Scientist: The site we want to bind mixes an exposed strand carrying two arginines with acidic residues on either side and only a few small nonpolar patches. A binder has to answer charge of both signs without burying polar groups unpaired. The target is an FAS1-like dehydratase domain-containing protein from Actinomycetota, possibly just one domain of it.
Target: MALSAEFLGRTYRADAAHIVSADEVRAFLHAIGEPSGDIAPPTFAIKLALAESESVMKSPELGLDWSRVVHGDQRFEYHRPIRVGDALDCETVIDAIKSVAGNDIITTRCDLTTNSELIVRSWAVLFFRGPEK
Starting antibody Fv: VH: DVQLQESGPSLVKPSQTLSLTCSVTGDSIERKKWSWIRKFPGNRLEYMGYVRYGNRAFYNPSLKSRISITRDTSKNQYYLDLNSVTTEDTATYYCANGSLEYWGQGTLVTVSA VL: DIVLTQSPATLSVTPGNSVSLSCRASQSVYGNLHWYQQKSHESPRLLIKYASTLMSGIPSRFSGSGSGTDFTLSINSVETEDFGMYFCQQDQERPWTFGGGTKLEIK

Folding the sequences together gives this model.
């Protein structure tokens, strides 16, 4: 089922800021085998952005069938490192909608900002397969 | 359930500062955005601004030089200060959460000599 | 600033009939348009978020449609409890703005 073009450009804003704690950065660095520190690596930022954007895209009003999802390409713009103490506002936009051979290709953009300063912009391509015969 | 309640004076003289308090129960104000909105006579609504983590704020540019929104997380309260008021600032003032889903009951503030 | 123009300013209706309220934006707000009801001596109540998503606890006789610049709030079979003011609000672009409102009153 194709996602309607009326959803294009919708912006979903998280109600709560994500406060980057020393504990979560330490745990992430430890899990990937890096030394402790107060600077989160880029993969931390991408993980946060994907988690938020997927939560938005799973909203029932979008009517997307997540049993048919295939995750496609990801790309990001990294404007500065995330540091312990950053208060990250998250904004998710349905940036593109395409239909090809009965399948929907949706690009989400997730922006992590603090006090209106863009820190990370992440794009994720989601491929929703149409029903098959 | 999140509940918000405005408090403060109902009458303020021109050129003075209008100061209001919003008391929030049922949720912590620490990580979220908290808004002020006002409704003028004649049913016109104006979004005034919000405060968020780190005491950072957004202000409607129409009010930028006169408005301050601050918070006290230990009291779970946030505040509106509107400087140099005129009779045109007479309105019902509402506090609300960041998504404007939960609103206080509103408080009428009259600016009169 | 994005201007939201609501029409009509006043809409008189007999209970049981259906109505549609219009909100037109001065530029595209995509789907970032929300609808509020405000009854006398009450605070605004969010009815519909993102043009068409009915909030929990709002009667199903309310519905919303539209995208871009033209939006409609529909009430099927108006009940006496529905009379009051209706506002649209956009949060696509700061400062966030409200429409001028439509007063729904008994005919």
């Amino acid at each position: 089922m194709a996602l309607s073009a009326e959803f294009l450009g919708r912006t979903y804003r998280a109600d709560a800021a994500h406060i980057v704690s020393a504990d979560e950065v330490r745990a992430f660095l430890h899990a990937i085998g890096e030394p402790s520190g107060d600077i989160a690596p880029p993969t931390f930022a991408i993980k946060l952005a994907l988690a938020e954007s997927e939560s938005v895209m799973k909203s029932p009003e979008l009517g997307l069938d997540w049993s048919r999802v295939v995750h496609g390409d990801q790309r990001f713009e990294y404007h500065r490192p995330i540091r312990v103490g950053d208060a990250l506002d998250c904004e998710t936009v349905i940036d593109a909608i395409k239909s090809v051979a009965g399948n929907d290709i949706i690009t989400t953009r997730c922006d992590l900002t603090t006090n209106s300063e863009l820190i990370v912009r992440s794009w994720a391509v989601l491929f929703f397969r149409g029903p098959e015969k | 359930d999140v509940q918000l309640q405005e408090s403060g004076p109902s009458l303020v003289k021109p050129s003075q500062t209008l100061s209001l308090t919003c008391s929030v129960t049922g949720d912590s104000i620490e990580r979220k955005k908290w808004s002020w909105i006002r409704k003028f006579p004649g049913n016109r609504l104006e979004y005034m601004g919000y405060v968020r983590y780190g005491n950072r704020a957004f202000y409607n540019p129409s009010l930028k030089s006169r408005i301050s929104i601050t918070r006290d997380t230990s009291k779970n309260q946030y505040y509106l200060d509107l400087n140099s008021v005129t009779t045109e600032d007479t309105a019902t003032y509402y506090c609300a959460n960041g998504s404007l889903e939960y609103w206080g009951q509103g408080t009428l503030v009259t600016v009169s000599a | 600033d994005i201007v939201l123009t609501q029409s009509p300013a006043t809409l008189s209706v007999t209970p049981g009939n259906s109505v549609s309220l219009s909100c037109r934006a001065s530029q595209s707000v995509y789907g970032n348009l929300h609808w509020y009801q405000q009854k006398s001596h009450e605070s605004p109540r969010l009815l519909i978020k993102y043009a068409s998503t009915l909030m929990s606890g709002i009667p199903s006789r309310f519905s919303g449609s539209g995208s871009g610049t033209d939006f409609t709030l529909s009430i099927n079979s108006v009940e006496t409890e529905d009379f009051g003011m209706y506002f649209c609000q956009q949060d696509q672009e700061r400062p966030w703005t409200f429409g001028g409102g439509t007063k729904l009153e008994i005919k």

Colleague: Residues are numbered sequentially along each chain. Structures and outcomes alike are computed: each effect comes from comparing how a structure prediction model rates the interfaces, and nothing has been measured. In the starting model, VH lies over target Asp15 to Ile19, Ala87, Asp89 and Asn115, while VL follows the target strand from Gly9 to Arg13.

Scientist: Start with VL Thr53 to Leu, in CDR-L2. What does this mutation do?

Colleague: It ranks lower than the starting design, which remains the running best. Thr53 only grazes target Glu61, and with Leu the model no longer settles on a trustworthy placement. A likely reason is that a nonpolar side chain has little to offer a carboxylate.

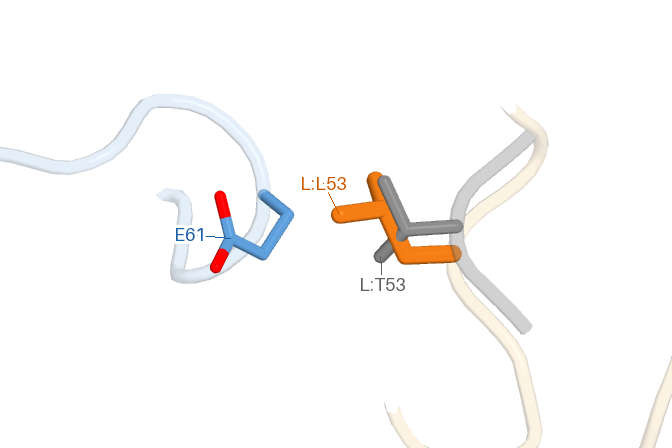
VL Thr53 to Leu near target Glu61, with the old side chain in gray, the new one in orange and the target in blue. These views use one predicted model apiece and draw its polar contacts as dashes; the description keeps to bonds found in a majority of the models.

Scientist: Now two VH mutations together: Lys33 to Thr in CDR-H1 and Arg56 to Gln in CDR-H2.

Colleague: The pair is computed to be unfavorable, so the starting design stays. Lys33 sits at the edge of target Asp15 and Asp89, and Arg56 rests against target Asn115; neither contact survives in a pose the model trusts. Thr removes a positive charge facing two acids, which may matter, but the pair can't be split.

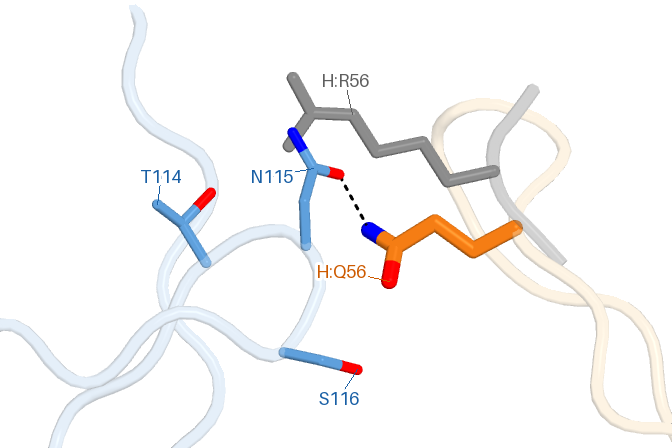
VH Arg56 to Gln near target Thr114, Asn115 and Ser116.

Scientist: What about VH Lys32 to Pro, in CDR-H1?

Colleague: A predicted loss, and the running best is unchanged. Lys32 lies against target Asp15 and Ala16 and forms a salt bridge with Asp15. Pro can't supply that charge, and its rigid ring may also disturb the loop. The modelled complex loses its reliable pose.

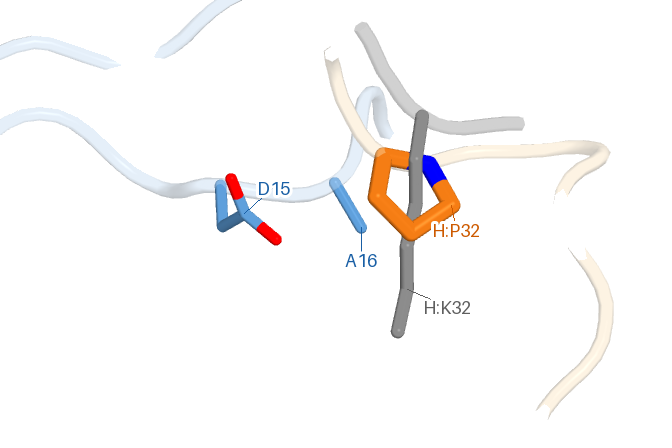
VH Lys32 to Pro near target Asp15 and Ala16.

Scientist: Next, one mutation in each chain: VH Tyr53 to Gln in CDR-H2, and VL Tyr50 to Ser in CDR-L2.

Colleague: This variant comes out behind in the prediction; we keep the starting design. VH Tyr53 covers target Ile19 and Ala87, a nonpolar spot where polar Gln looks a poor match. VL Tyr50 lies over target Arg10 and Tyr12, and its backbone hydrogen-bonds to Arg10; Ser offers far less surface there. Which change costs more is unknown, since no confident interface remains to compare.

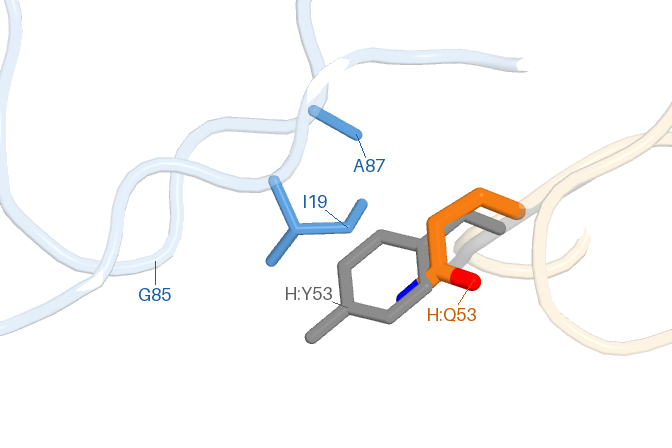
VH Tyr53 to Gln near target Ile19, Gly85 and Ala87.

Scientist: Then a four-way variant: VH Lys33 to Asn, with VL Gly31 to Glu, Tyr50 to Met and Thr53 to Tyr.

Colleague: The modelled interaction gets weaker, and the running best holds. Lys33 again loses its charge near target Asp15 and Asp89, and Met gives up the aromatic ring over Arg10 and Tyr12. VL Gly31 has only a marginal contact with Arg10, and Thr53 with Glu61. The new side chains have no dependable placement, so the blame can't be shared out.

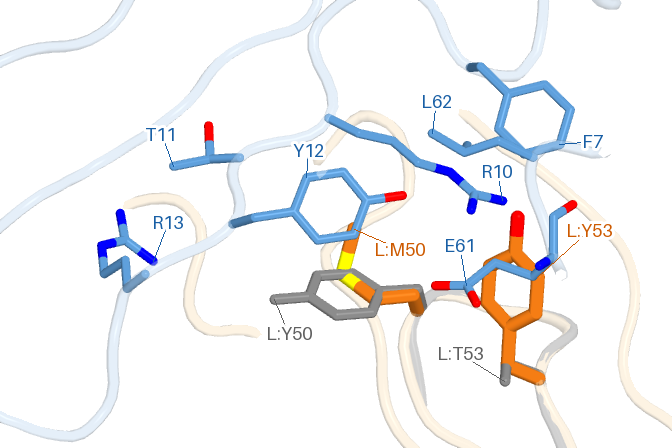
VL Tyr50 to Met and Thr53 to Tyr, laid onto the earlier design's pose, near target Arg10, Tyr12 and Glu61.

Scientist: Two in VH: Arg31 to Asn in CDR-H1 and Tyr53 to Phe in CDR-H2.

Colleague: It ranks lower, so the starting design carries on. Arg31 pairs backbone to backbone with target Ala17 and lies against Ile19, next to Tyr53's own patch on Ile19 and Ala87. Phe keeps the bulk and aromaticity of Tyr, while Asn is shorter than Arg and reaches less surface. The model loses its confident pose, and the contacts don't say which mutation is responsible.

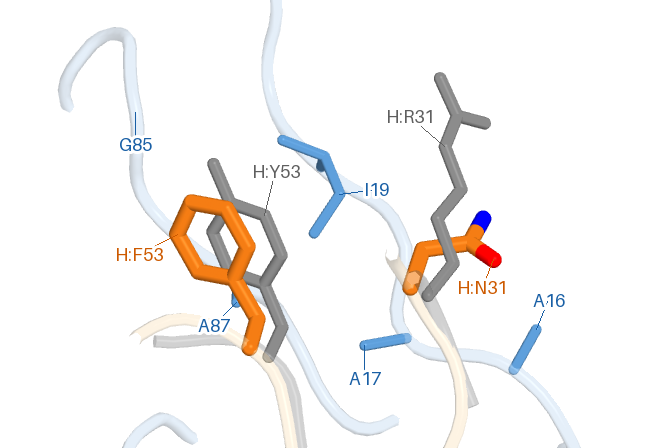
VH Arg31 to Asn and Tyr53 to Phe near target Ala17, Ile19 and Ala87.

Scientist: And VH Tyr53 to Val, on its own?

Colleague: A large predicted gain: this variant becomes the running best. Val53 still touches target Ala87 but gives up Ile19. Meanwhile the side chain of neighboring VH Arg52 gains hydrogen bonds to the backbone of Ala87 and to Asn115. Perhaps a small nonpolar residue suits this patch and leaves Arg52 freer to reach the target.

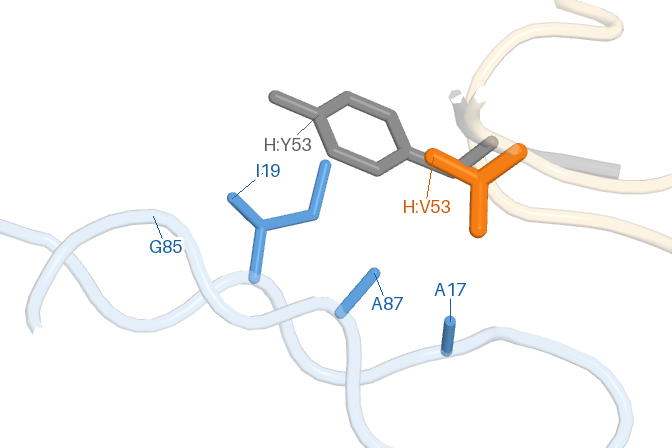
VH Tyr53 to Val near target Ala17, Ile19 and Ala87.

Scientist: With Val53 in place, try VH Arg56 to Tyr.

Colleague: It is computed to be neutral, and the Val53 design stays. Arg56 and Tyr56 both lie against target Asn115. The position seems to need contact more than charge.

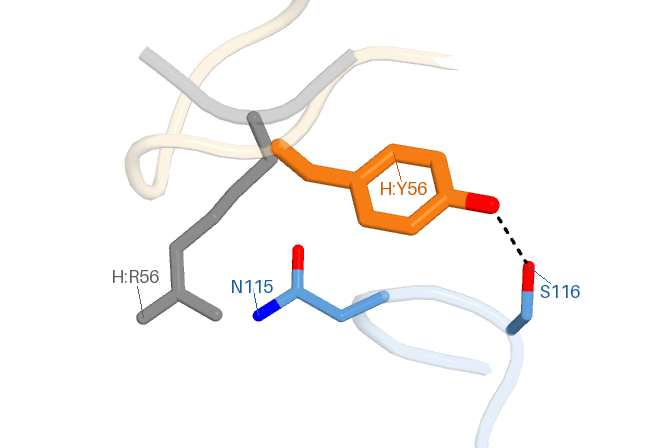
VH Arg56 to Tyr near target Asn115 and Ser116.

Scientist: VL Gln92 to Val, in CDR-L3?

Colleague: Roughly level with the running best, which doesn't change. Gln92 hydrogen-bonds to target Arg13 through its own backbone. That bond isn't seen with Val, which only skims Arg13, yet the ranking hardly moves. This single contact appears to carry little weight in the prediction.

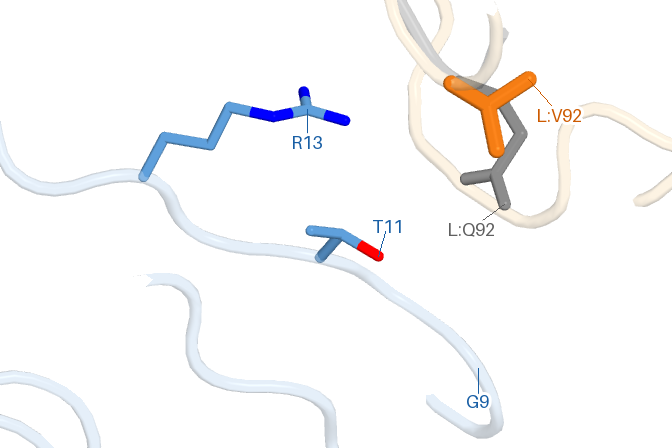
VL Gln92 to Val near target Gly9, Thr11 and Arg13.

Scientist: Back to VH Lys32, this time to Phe.

Colleague: No real difference is predicted, so the Val53 design is retained. Phe32 covers target Asp15 and Ala16 as Lys32 does, and the VH Arg31 side chain picks up a hydrogen bond to the backbone of Ala17. Surface contact by a sizable side chain may be enough here, even without the charge.

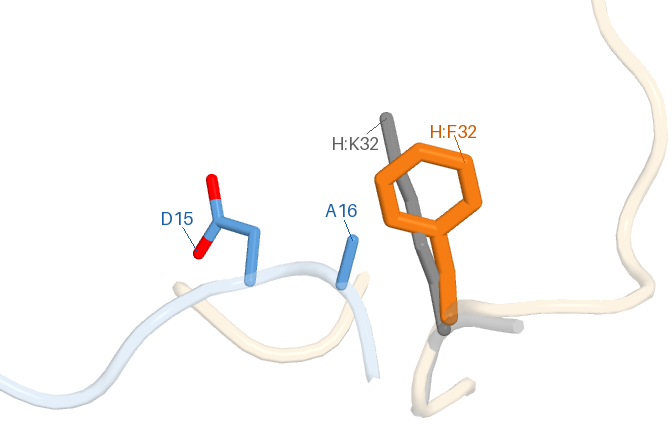
VH Lys32 to Phe near target Asp15 and Ala16.

Scientist: VL Ser52 to Asp, in CDR-L2?

Colleague: This is computed to be unfavorable, and the running best stands. Ser52 hardly meets target Arg10. Asp52 does form a salt bridge with Arg10, but it also brings its negative charge close to target Glu6. That repulsion may outweigh the new attraction.

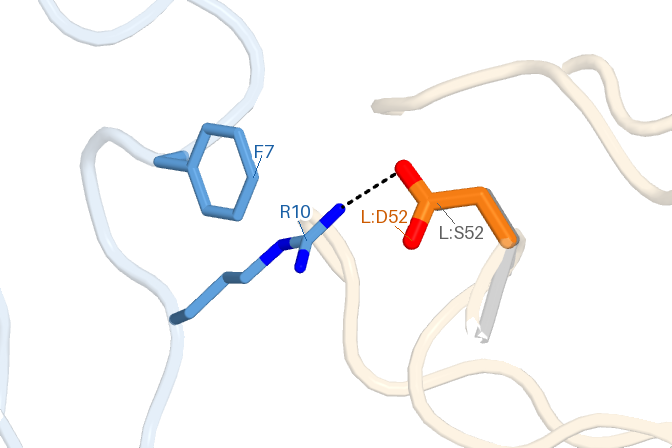
VL Ser52 to Asp near target Phe7 and Arg10.

Scientist: A pair across the chains: VH Arg56 to Asn, and VL Trp96 to Tyr in CDR-L3.

Colleague: Together they come out ahead in the prediction, and both are carried forward. Asn56 keeps the contact with target Asn115, although the VH Arg52 hydrogen bond to that residue disappears. Tyr96 touches target Arg13 only lightly where Trp96 lay against it, and VL Arg94 no longer crowds Arg13 with like charge. Easing that repulsion could help, but the gain can't be assigned to either mutation.

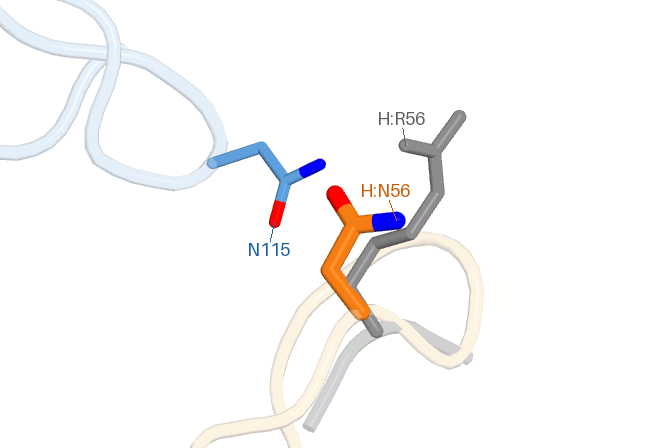
VH Arg56 to Asn near target Asn115.

Scientist: On that background, VH Lys33 to His with VL Asn32 to Leu, in CDR-L1.

Colleague: The predicted loss is large, and the running best stays put. Lys33 now makes a salt bridge with target Asp89, which His, mostly uncharged at neutral pH, would hold less well. The Asn32 side chain hydrogen-bonds to the backbone of target Thr11, and Leu cannot. Either loss could hurt; the variant has no confident pose to separate them.

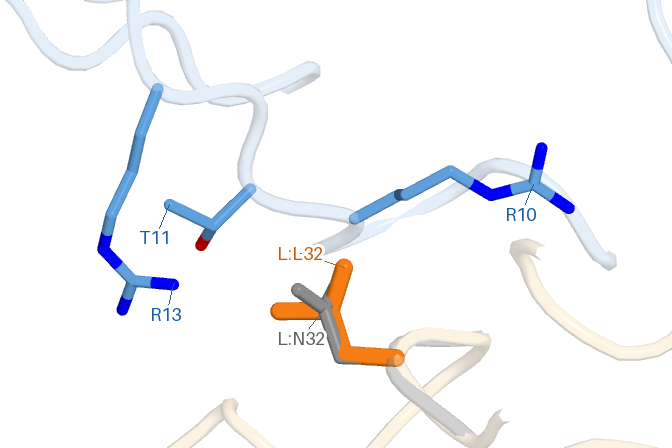
VL Asn32 to Leu, laid onto the earlier design's pose, near target Arg10, Thr11 and Arg13.

Scientist: Two in VL: Tyr30 to Lys in CDR-L1 and Thr53 to Ile in CDR-L2.

Colleague: This one ranks lower and is not kept. Lys30 still lies against target Gly9, as Tyr30 does. Thr53 has a hydrogen bond to target Glu61, which Ile53 replaces with plain packing, a poorer answer to a charged group. The VL Tyr50 backbone gains a hydrogen bond to Arg10, but that doesn't rescue the ranking.

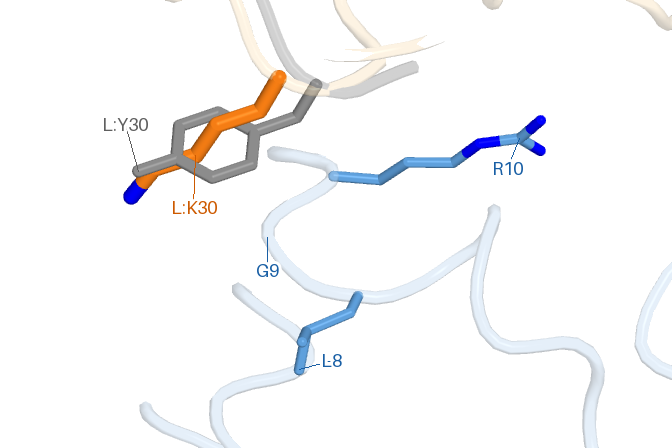
VL Tyr30 to Lys near target Leu8, Gly9 and Arg10.

Scientist: And four at once: VH Lys33 to Arg, with VL Thr53 to Asp, Gln92 to Arg and Arg94 to Gln.

Colleague: The set is computed to be favorable and becomes the running best. Arg33 keeps the salt bridge with target Asp89. Asp53 gains one with Arg10, despite sitting close to Glu61's like charge. Arg92 retains the backbone hydrogen bond to Arg13, while Gln94 gives up Arg94's bond to Ser116. The VL Tyr50 backbone also bonds to Arg10. The new Asp53 to Arg10 pairing is a plausible contributor, but nothing isolates it.

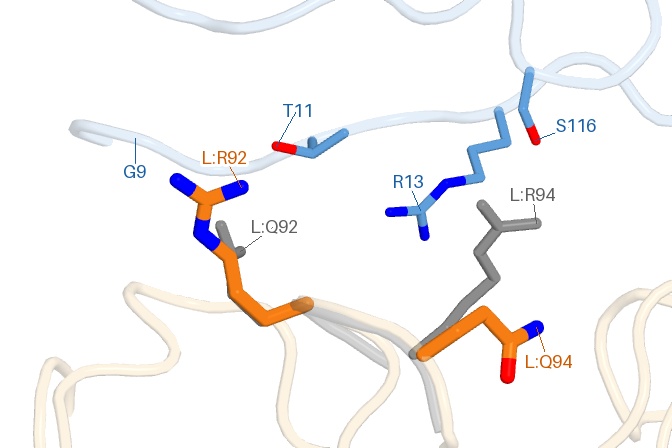
VL Gln92 to Arg and Arg94 to Gln near target Arg13 and Ser116.

Scientist: So where does that leave the design?

Colleague: This last variant is the overall best, predicted to rank far above the start, with a confident modelled interface.
Final antibody Fv: VH: DVQLQESGPSLVKPSQTLSLTCSVTGDSIERKRWSWIRKFPGNRLEYMGYVRVGNNAFYNPSLKSRISITRDTSKNQYYLDLNSVTTEDTATYYCANGSLEYWGQGTLVTVSA VL: DIVLTQSPATLSVTPGNSVSLSCRASQSVYGNLHWYQQKSHESPRLLIKYASDLMSGIPSRFSGSGSGTDFTLSINSVETEDFGMYFCQQDREQPYTFGGGTKLEIK

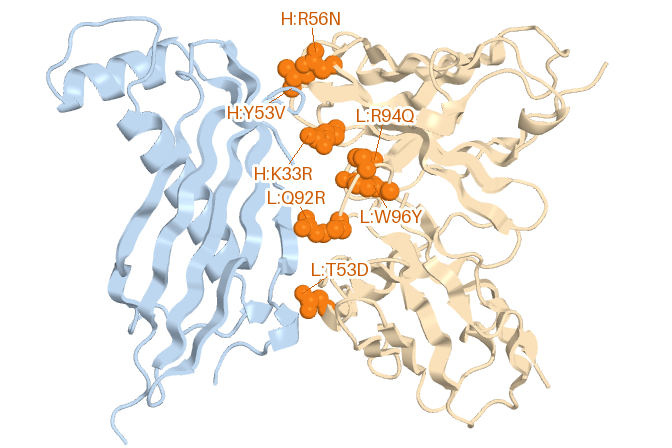
The whole final complex, target in pale blue and binder in pale orange, with the side chains that differ from the start as orange spheres.

Scientist: What does this target want from a binder?

Colleague: The clearest signal is at VH 53: the predictions favor a small nonpolar residue, Val, against Ala87, with Arg52 alongside to engage Asp89 and the Ala87 backbone. At VH 33 they favor a positive charge facing Asp89; Thr, Asn and His all appear in losing combinations. VH 32 accepts Lys or Phe over Asp15 and Ala16, but not Pro. VH 56 looks tolerant, provided it still touches Asn115.

Scientist: And on the VL side?

Colleague: Keeping Asn32 for the Thr11 backbone and Tyr50 over Arg10 and Tyr12 looks prudent, though their replacements were only modelled alongside other mutations. At VL 53, Leu alone is unfavorable, and Tyr and Ile fall in losing sets; Asp sits in a winning one, pairing with Arg10. Acid placement matters, since Asp at 52, near Glu6, ranks lower. VL 92 tolerates change. Overall, the predictions favor matching each charge with its opposite, keeping nonpolar side chains off Glu61, and avoiding bulk at VH 53. Whether the final design truly binds remains unknown.